Fitting a minibinder to a charged site on acyl carrier protein phosphodiesterase

A surface crowded with arginines and aspartates poses a chemical problem: its charges are already comfortable in water, and a binder must compensate for the water it displaces. Acyl carrier protein phosphodiesterase from Salmonella dublin presents such a site to an 87-residue minibinder. All structures and binding outcomes here are computed predictions, and none comes from an experiment.

Target sequence: MNFLAHLHLAHLADSSLSGNLLADFVRGNPATHYPPDVVEGIYMHRRIDVMTDNLPEVREAREWFRHETRRVAPITLDVMWDHFLSRHWTQISPDFPLQAFVAYAHAQVATILPDSPPRFVNLNDYLWSEKWLERYRDMDFIQNVLNGMANRRPRLDALRDSWYDLDAHYDALEERFWHFYPRMMAQAARKAL

Starting binder: MSLLEQLLEKLDKNEDKVYDAYDYMKEAAKTNLEELREILEYLYEFVKKHQFERLFDYFYDFFDDVDDENNEELKKLGEFFLALVDQ

Backbone model:
Amino acid sequence: MNFLAHLHLAHLADSSLSGNLLADFVRGNPATHYPPDVVEGIYMHRRIDVMTDNLPEVREAREWFRHETRRVAPITLDVMWDHFLSRHWTQISPDFPLQAFVAYAHAQVATILPDSPPRFVNLNDYLWSEKWLERYRDMDFIQNVLNGMANRRPRLDALRDSWYDLDAHYDALEERFWHFYPRMMAQAARKAL
Amino acid sequence: MSLLEQLLEKLDKNEDKVYDAYDYMKEAAKTNLEELREILEYLYEFVKKHQFERLFDYFYDFFDDVDDENNEELKKLGEFFLALVDQ
């Protein structure tokens, strides 16, 4: 899962939005550096990523990737699930419009920025102001996100071409998203994640 | 107890703590590079067994985070780990 799904599932679970967004920027045990609720949010994010990588739907989707891009497929699929979540947000969250949810999440996350790693502060400089989470609904923007990741991490250059695997399997990927994501929402709401 | 033994004990209690292995790698890198190699071999097998392949990139990031171009042994361990992952 990427930024939007982690924020959404954290909200449903009444977990720390800050911790769930921050998790990818924290190495090792977070307990010595953050409040307990933020630490729990970091652990929730980590459990969600491991769990989603092992879902039958996600494992199947990884097999659709070409040999050259398959190693990066877990990362590419994370971004794609956020695309479907953003695109279908009105159906998934009819009582909480996307723009309002993003504003609410921004306000929550802003409270921990003084104590955050520089790379997380840098993400917050553009994630909100450039409306990344709303723009995830656009496949051309998904391409920009993947290209940006590849530019920052040369070892992950295959992310650039992995966009074409998404495009080639768009309808099948959308079907798989609808098969698993409602179950994750239900588990999050029951605090089972 | 060795760092590896401490890590094994922690993961036996709670496998969700596997991300904490980064701290054990960091400490081993300062004190005993042979033990760091043993930790890397264990983590490779752990990740394979539990199908957590995303964690290979998480643990490899340690070698990008440790900015020491003058430590050839540490650089070789990073290459060793990457070779395991790419098999």

Each mutant is compared with its parent, the best design so far. Edited residues belong to the binder, and the residues they contact belong to the target.

Q: Tyr19 lies against Arg46, His50 grazes Asn54, and Tyr58 rests on Arg27 while hydrogen-bonding to the Gly28 backbone. What do Y19Q, H50Q and Y58D do?

A: They are predicted to weaken binding greatly, and the mutant cannot be placed reliably. Losing aromatic rings that cover target arginines is a plausible cause, though no edit is tested alone.

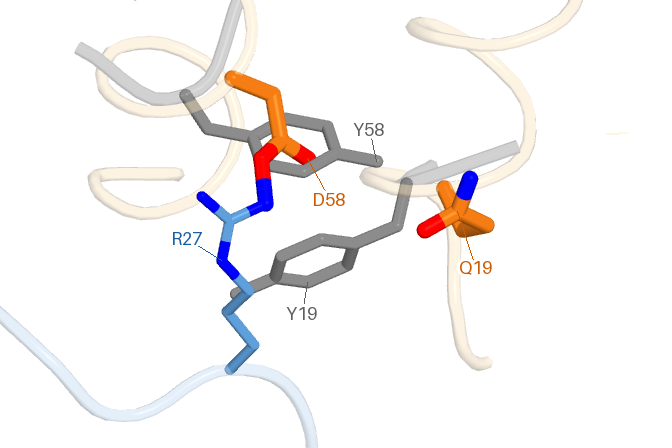
Y58D and Y19Q near target Arg27, with the parent overlaid on the mutant's pose (old side chains gray, new ones orange, target residues blue). Each close-up shows one of several predicted models, with close polar atoms joined by dashes; the text follows the consensus of the predictions, so the two can differ.

Q: Asp23 contacts Gly28 and the Asn29 backbone, Arg54 forms salt bridges with Asp49, Asp53 and Asp78, and Asp65 pairs with Arg27. What follows from D23S, R54K and D65Q?

A: Predicted affinity decreases sharply, leaving no trustworthy pose. Lysine keeps the charge but may not span the aspartates as arginine's broad guanidinium group does. The other edits could also contribute.

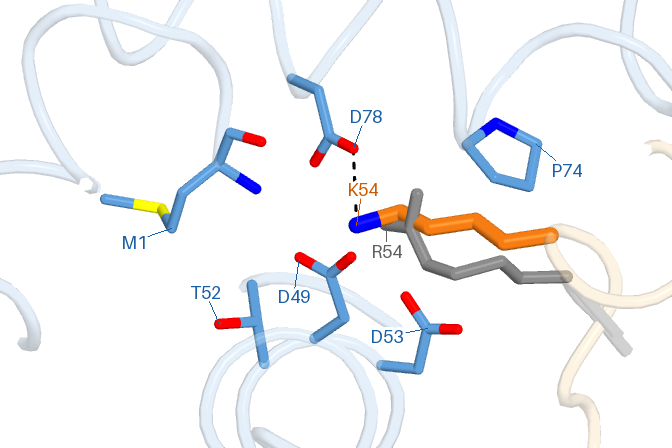
R54K with target Asp49, Asp53 and Asp78.

Q: Asp16 touches Arg47, Lys17 brushes Tyr43, and Gln51 leans on Arg59. How do D16F, K17D and Q51N fare?

A: Predicted affinity is essentially unchanged, so the parent stays. Phe16 finds no lasting partner, Asp17 meets Tyr43, and Asn51 hydrogen-bonds to Asn54. Losses elsewhere, including binder Arg54's bridge to target Asp49, may offset the gains.

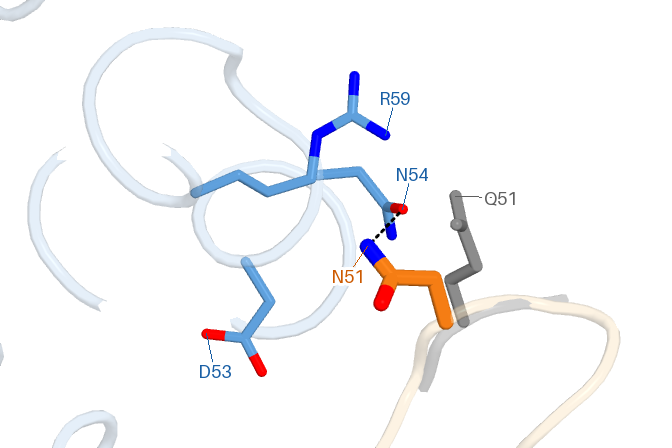
Q51N with target Asp53, Asn54 and Arg59.

Q: Asp20 hydrogen-bonds to the Asn29 backbone, Asp57 pairs with Arg155, and Lys76 has no regular partner. What about D20F, D57E and K76E?

A: Predicted affinity decreases slightly. Phe20 covers Gly28, Asn29 and Tyr43, Glu57 bridges Arg71 and Arg155, and Glu76 stays unengaged. The added contacts do not explain the decline.

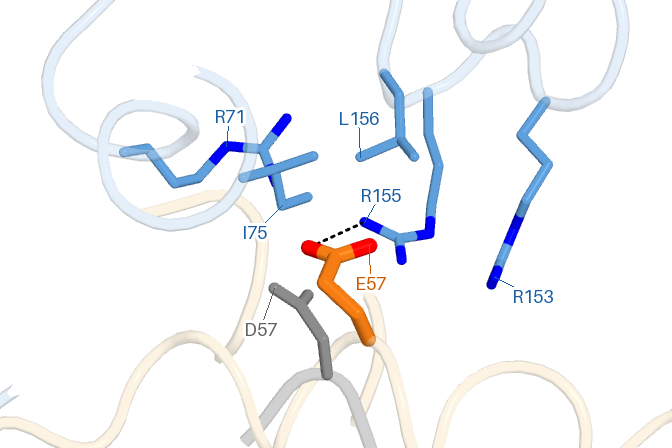
D57E with target Arg71, Ile75, Arg155 and Leu156.

Q: Asp20 meets Asn29, Arg54 engages the aspartate cluster, and Asp86 skims Arg71. What happens with D20T, R54T and D86I?

A: Binding is predicted to weaken greatly. Thr20 still touches Asn29 and Ile86 rests on Arg71. Thr54 hydrogen-bonds to Asp53 but is short and neutral, so the lost salt bridges are the likeliest cost.

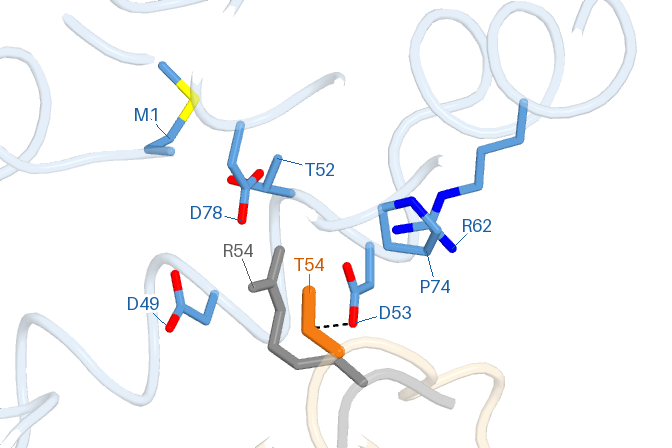
R54T with target Asp49, Asp53 and Asp78.

Q: Phe52, in a binder loop, sits on Val50, while Asp57 in helix 4 pairs with Arg155. What do F52I and D57E bring?

A: Predicted affinity increases slightly, and this mutant becomes the parent. Ile52 keeps the Val50 contact, and the longer Glu57 keeps its bridge while reaching Leu156. Either edit might improve the nonpolar fit.

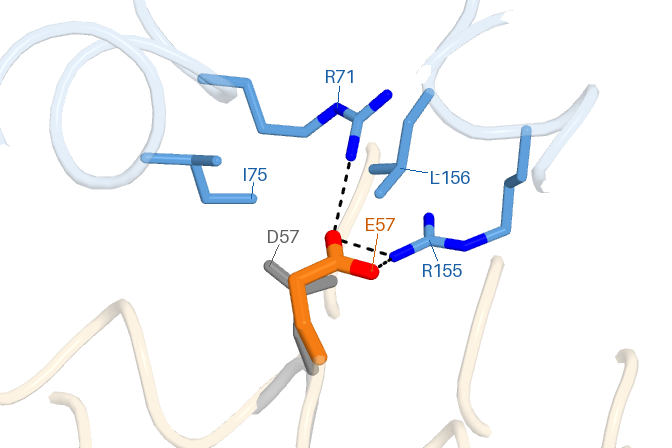
D57E with target Arg155 and Leu156.

Q: Glu15 has no lasting contact, Asp20 now engages Asn29, Tyr43 and Arg46, and Gln51 contacts Arg59. How do E15I, D20E and Q51N compare?

A: They are predicted to strengthen binding and are all carried forward. Ile15 reaches Val50, Glu20 retains only Asn29, and Asn51 hydrogen-bonds to Arg62 and the Asp53 backbone. Covering the valine and anchoring the binder loop may both help, although Q51N brings no net gain in its earlier combination.

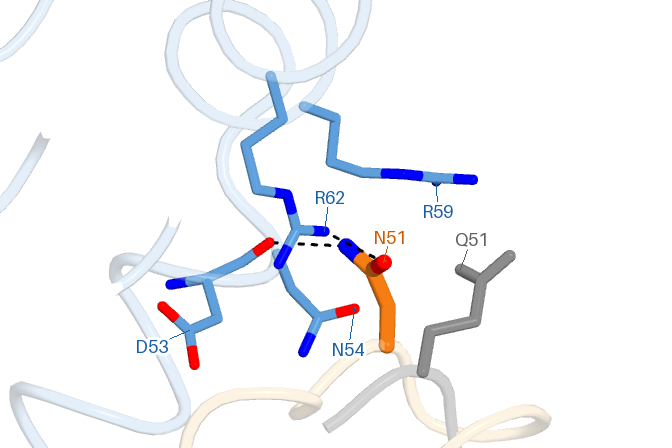
Q51N with target Asp53, Arg59 and Arg62.

Q: Tyr19 lies on Arg46, Asn51 contacts Asp53, Arg59 and Arg62, and Asp64 pairs with Arg155. What comes of Y19K, N51Y and D64E?

A: Predicted affinity decreases steeply, and the binder's placement becomes uncertain. Lys19 may repel Arg46, and a bulky Tyr51 may not fit where asparagine does.

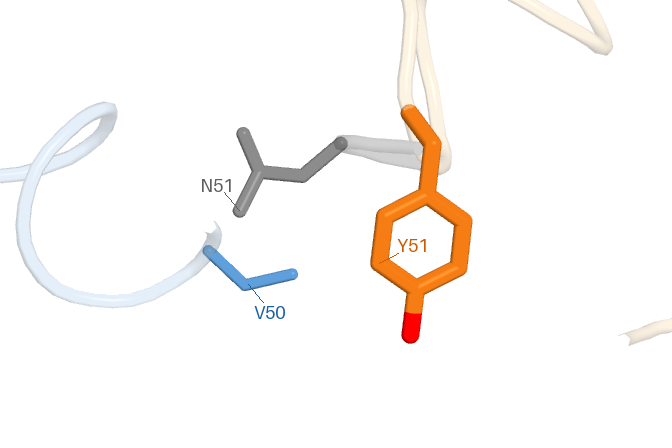
N51Y near target Val50, with the parent overlaid on the mutant's pose.

Q: Tyr60 rests against Arg155, and Asp61 bridges Arg27, Arg153 and Arg155. What if Y60D and D61Y exchange their side chains?

A: The exchange is predicted to weaken binding slightly. Asp60 pairs with Arg153, while Tyr61 lies against Arg27, Arg119 and Arg153. The relocated carboxylate probably recovers only part of the lost charge pairing.

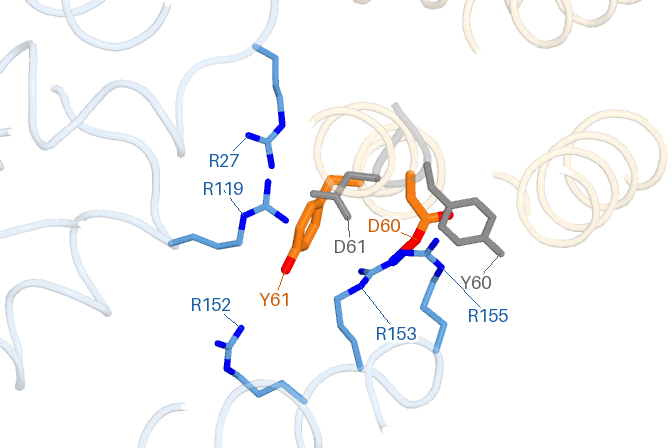
D61Y and Y60D with target Arg27, Arg119, Arg153 and Arg155.

Q: Glu20 touches Asn29, the His50 backbone hydrogen-bonds to Asn54, and Arg54 holds the aspartates. What is the effect of E20T, H50G and R54H?

A: Predicted affinity decreases greatly, with no dependable pose. Histidine, shorter and mostly neutral, probably cannot satisfy the acidic cluster, and glycine may loosen binder helix 3.

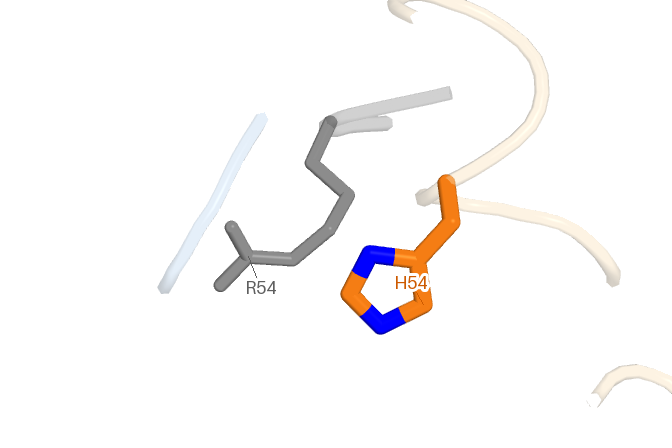
R54H, with the parent overlaid on the mutant's pose and no target residue near enough to draw.

Q: Glu9 has no consistent partner, Asp16 touches Arg47, and Glu57 bridges Arg153 and Arg155. Where do E9K, D16V and E57D lead?

A: Predicted affinity increases slightly, giving a new parent. Lys9 remains unengaged, Val16 nestles against Arg46, Arg47 and Val50, and Asp57 only grazes Arg153 and Leu156. Valine's nonpolar contact may outweigh the lost bridges. Shape probably matters too, since the larger Phe16 finds no stable seat.

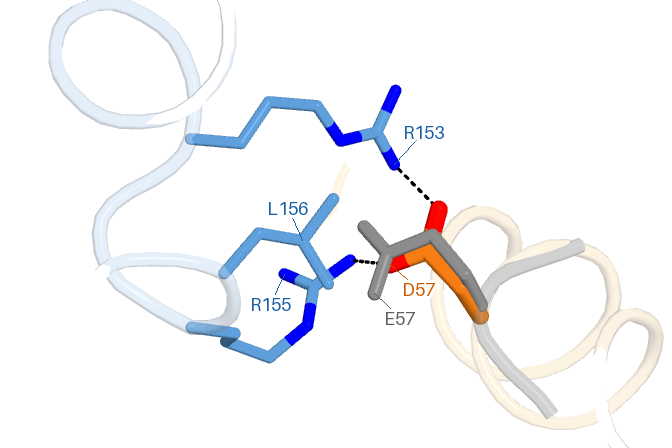
E57D with target Arg153, Arg155 and Leu156.

Q: Val16 contacts Arg46, Arg47 and Val50, Glu20 touches Asn29, and Asp86 brushes Arg71. How do V16A, E20D and D86N fare?

A: They are predicted to weaken binding slightly. Ala16 falls short of Val50, Asp20 gains bonds to Tyr43 and Arg46, and Asn86 has no lasting partner. The new polar contacts may not repay the lost cover on Val50.

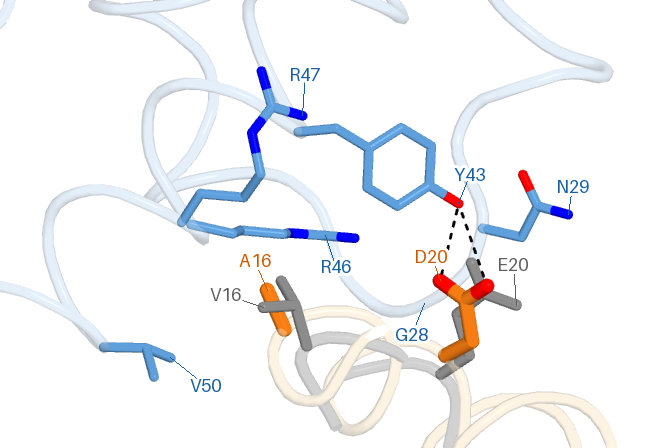
E20D and V16A with target Asn29, Tyr43, Arg46, Arg47 and Val50.

Q: Asp57 just reaches Arg153 and Leu156, and Asp86 just reaches Arg71. What do D57E and D86N do?

A: Predicted affinity holds about level, and the parent stays. Glu57 regains its bridges to Arg153 and Arg155, and the Asn86 backbone hydrogen-bonds to Arg71. These pairings may return little more than the cost of shedding water.

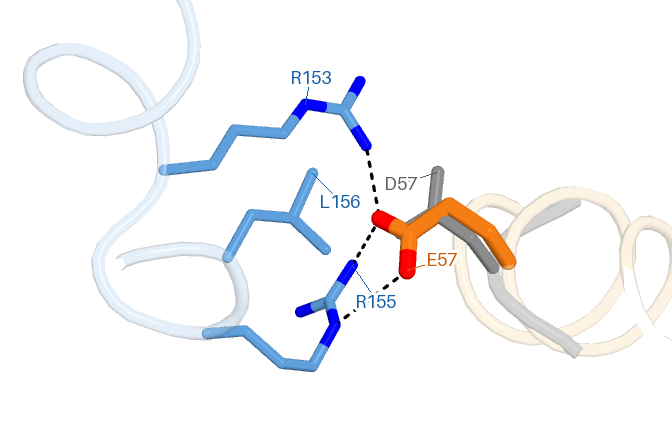
D57E with target Arg153, Arg155 and Leu156.

Q: Tyr22 lies along Arg27, Arg54 pairs with Asp53 and Asp78, and Asp61 with Arg27 and Arg153. What results from Y22Q, R54Y and D61Y?

A: Binding is predicted to weaken severely, and no reliable pose emerges. Because D61Y also appears in a mutant with only a slight decline, suspicion falls mainly on losing Arg54, though Y22Q may contribute.

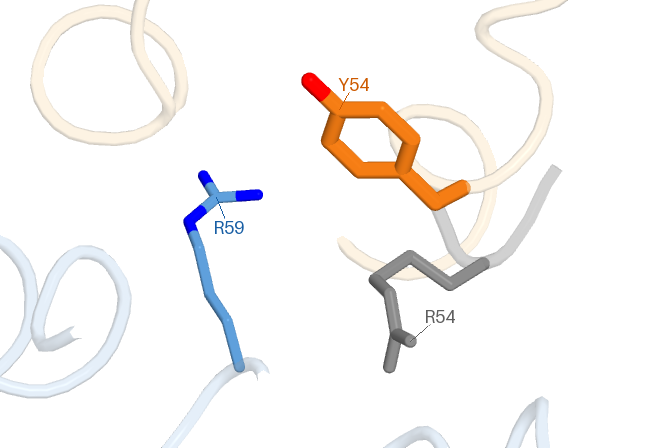
R54Y near target Arg59, with the parent overlaid on the mutant's pose.

Q: Asn51 hydrogen-bonds to Arg62 and the Asp53 backbone, and Val85 in helix 5 rests on Arg71, also bonding to it through the backbone. What about N51D and V85D?

A: Predicted affinity decreases. Asp51 pairs with Arg62 and Asp85 with Arg71 and Arg155, but the backbone hydrogen bonds and valine's packing disappear. Aspartate lacks asparagine's hydrogen-bond donor and may be repelled by target Asp53.

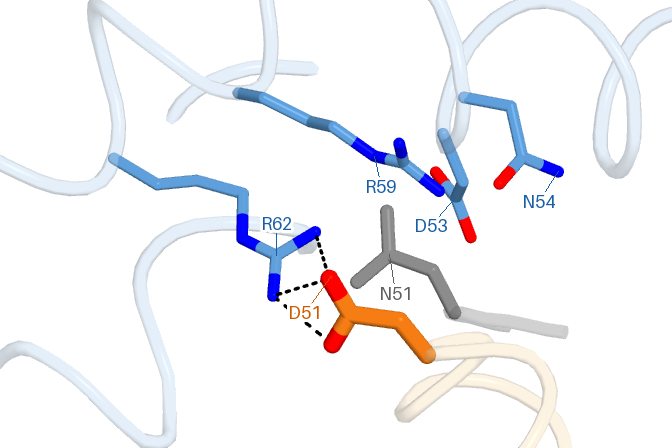
N51D with target Asp53, Asn54, Arg59 and Arg62.

The best design overall carries E9K, E15I, D16V, D20E, Q51N and F52I, with position 57 back at aspartate. Its predicted affinity is far above that of the start, and its interface is modelled with confidence.

Final binder: MSLLEQLLKKLDKNIVKVYEAYDYMKEAAKTNLEELREILEYLYEFVKKHNIERLFDYFYDFFDDVDDENNEELKKLGEFFLALVDQ

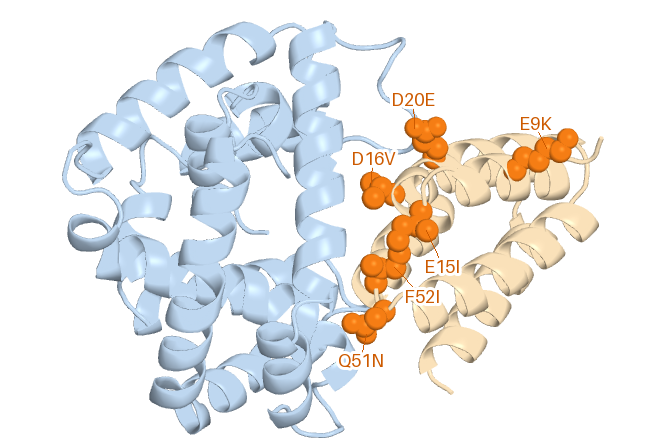
The final complex, with the target pale blue, the binder pale orange, and side chains that differ from the start as orange spheres.

The predictions favor arginine at binder position 54, facing target Asp53 and Asp78. Every mutant replacing it loses much predicted affinity, although each carries other edits too. They also favor keeping binder Tyr19, Tyr22 and Tyr58 against target Arg46 and Arg27, and binder Asp23 at the backbone of target Asn29. Binder Asp61 supplies a carboxylate for target Arg27 and Arg153, while binder Tyr60 and Asp64 meet target Arg155.

Near target Val50, the favored combination has branched aliphatic side chains at binder positions 15, 16 and 52, with a neutral amide at 51. The predictions argue against trading the interface tyrosines for charged or smaller polar residues, and against adding salt bridges at the expense of nonpolar contact or backbone hydrogen bonds.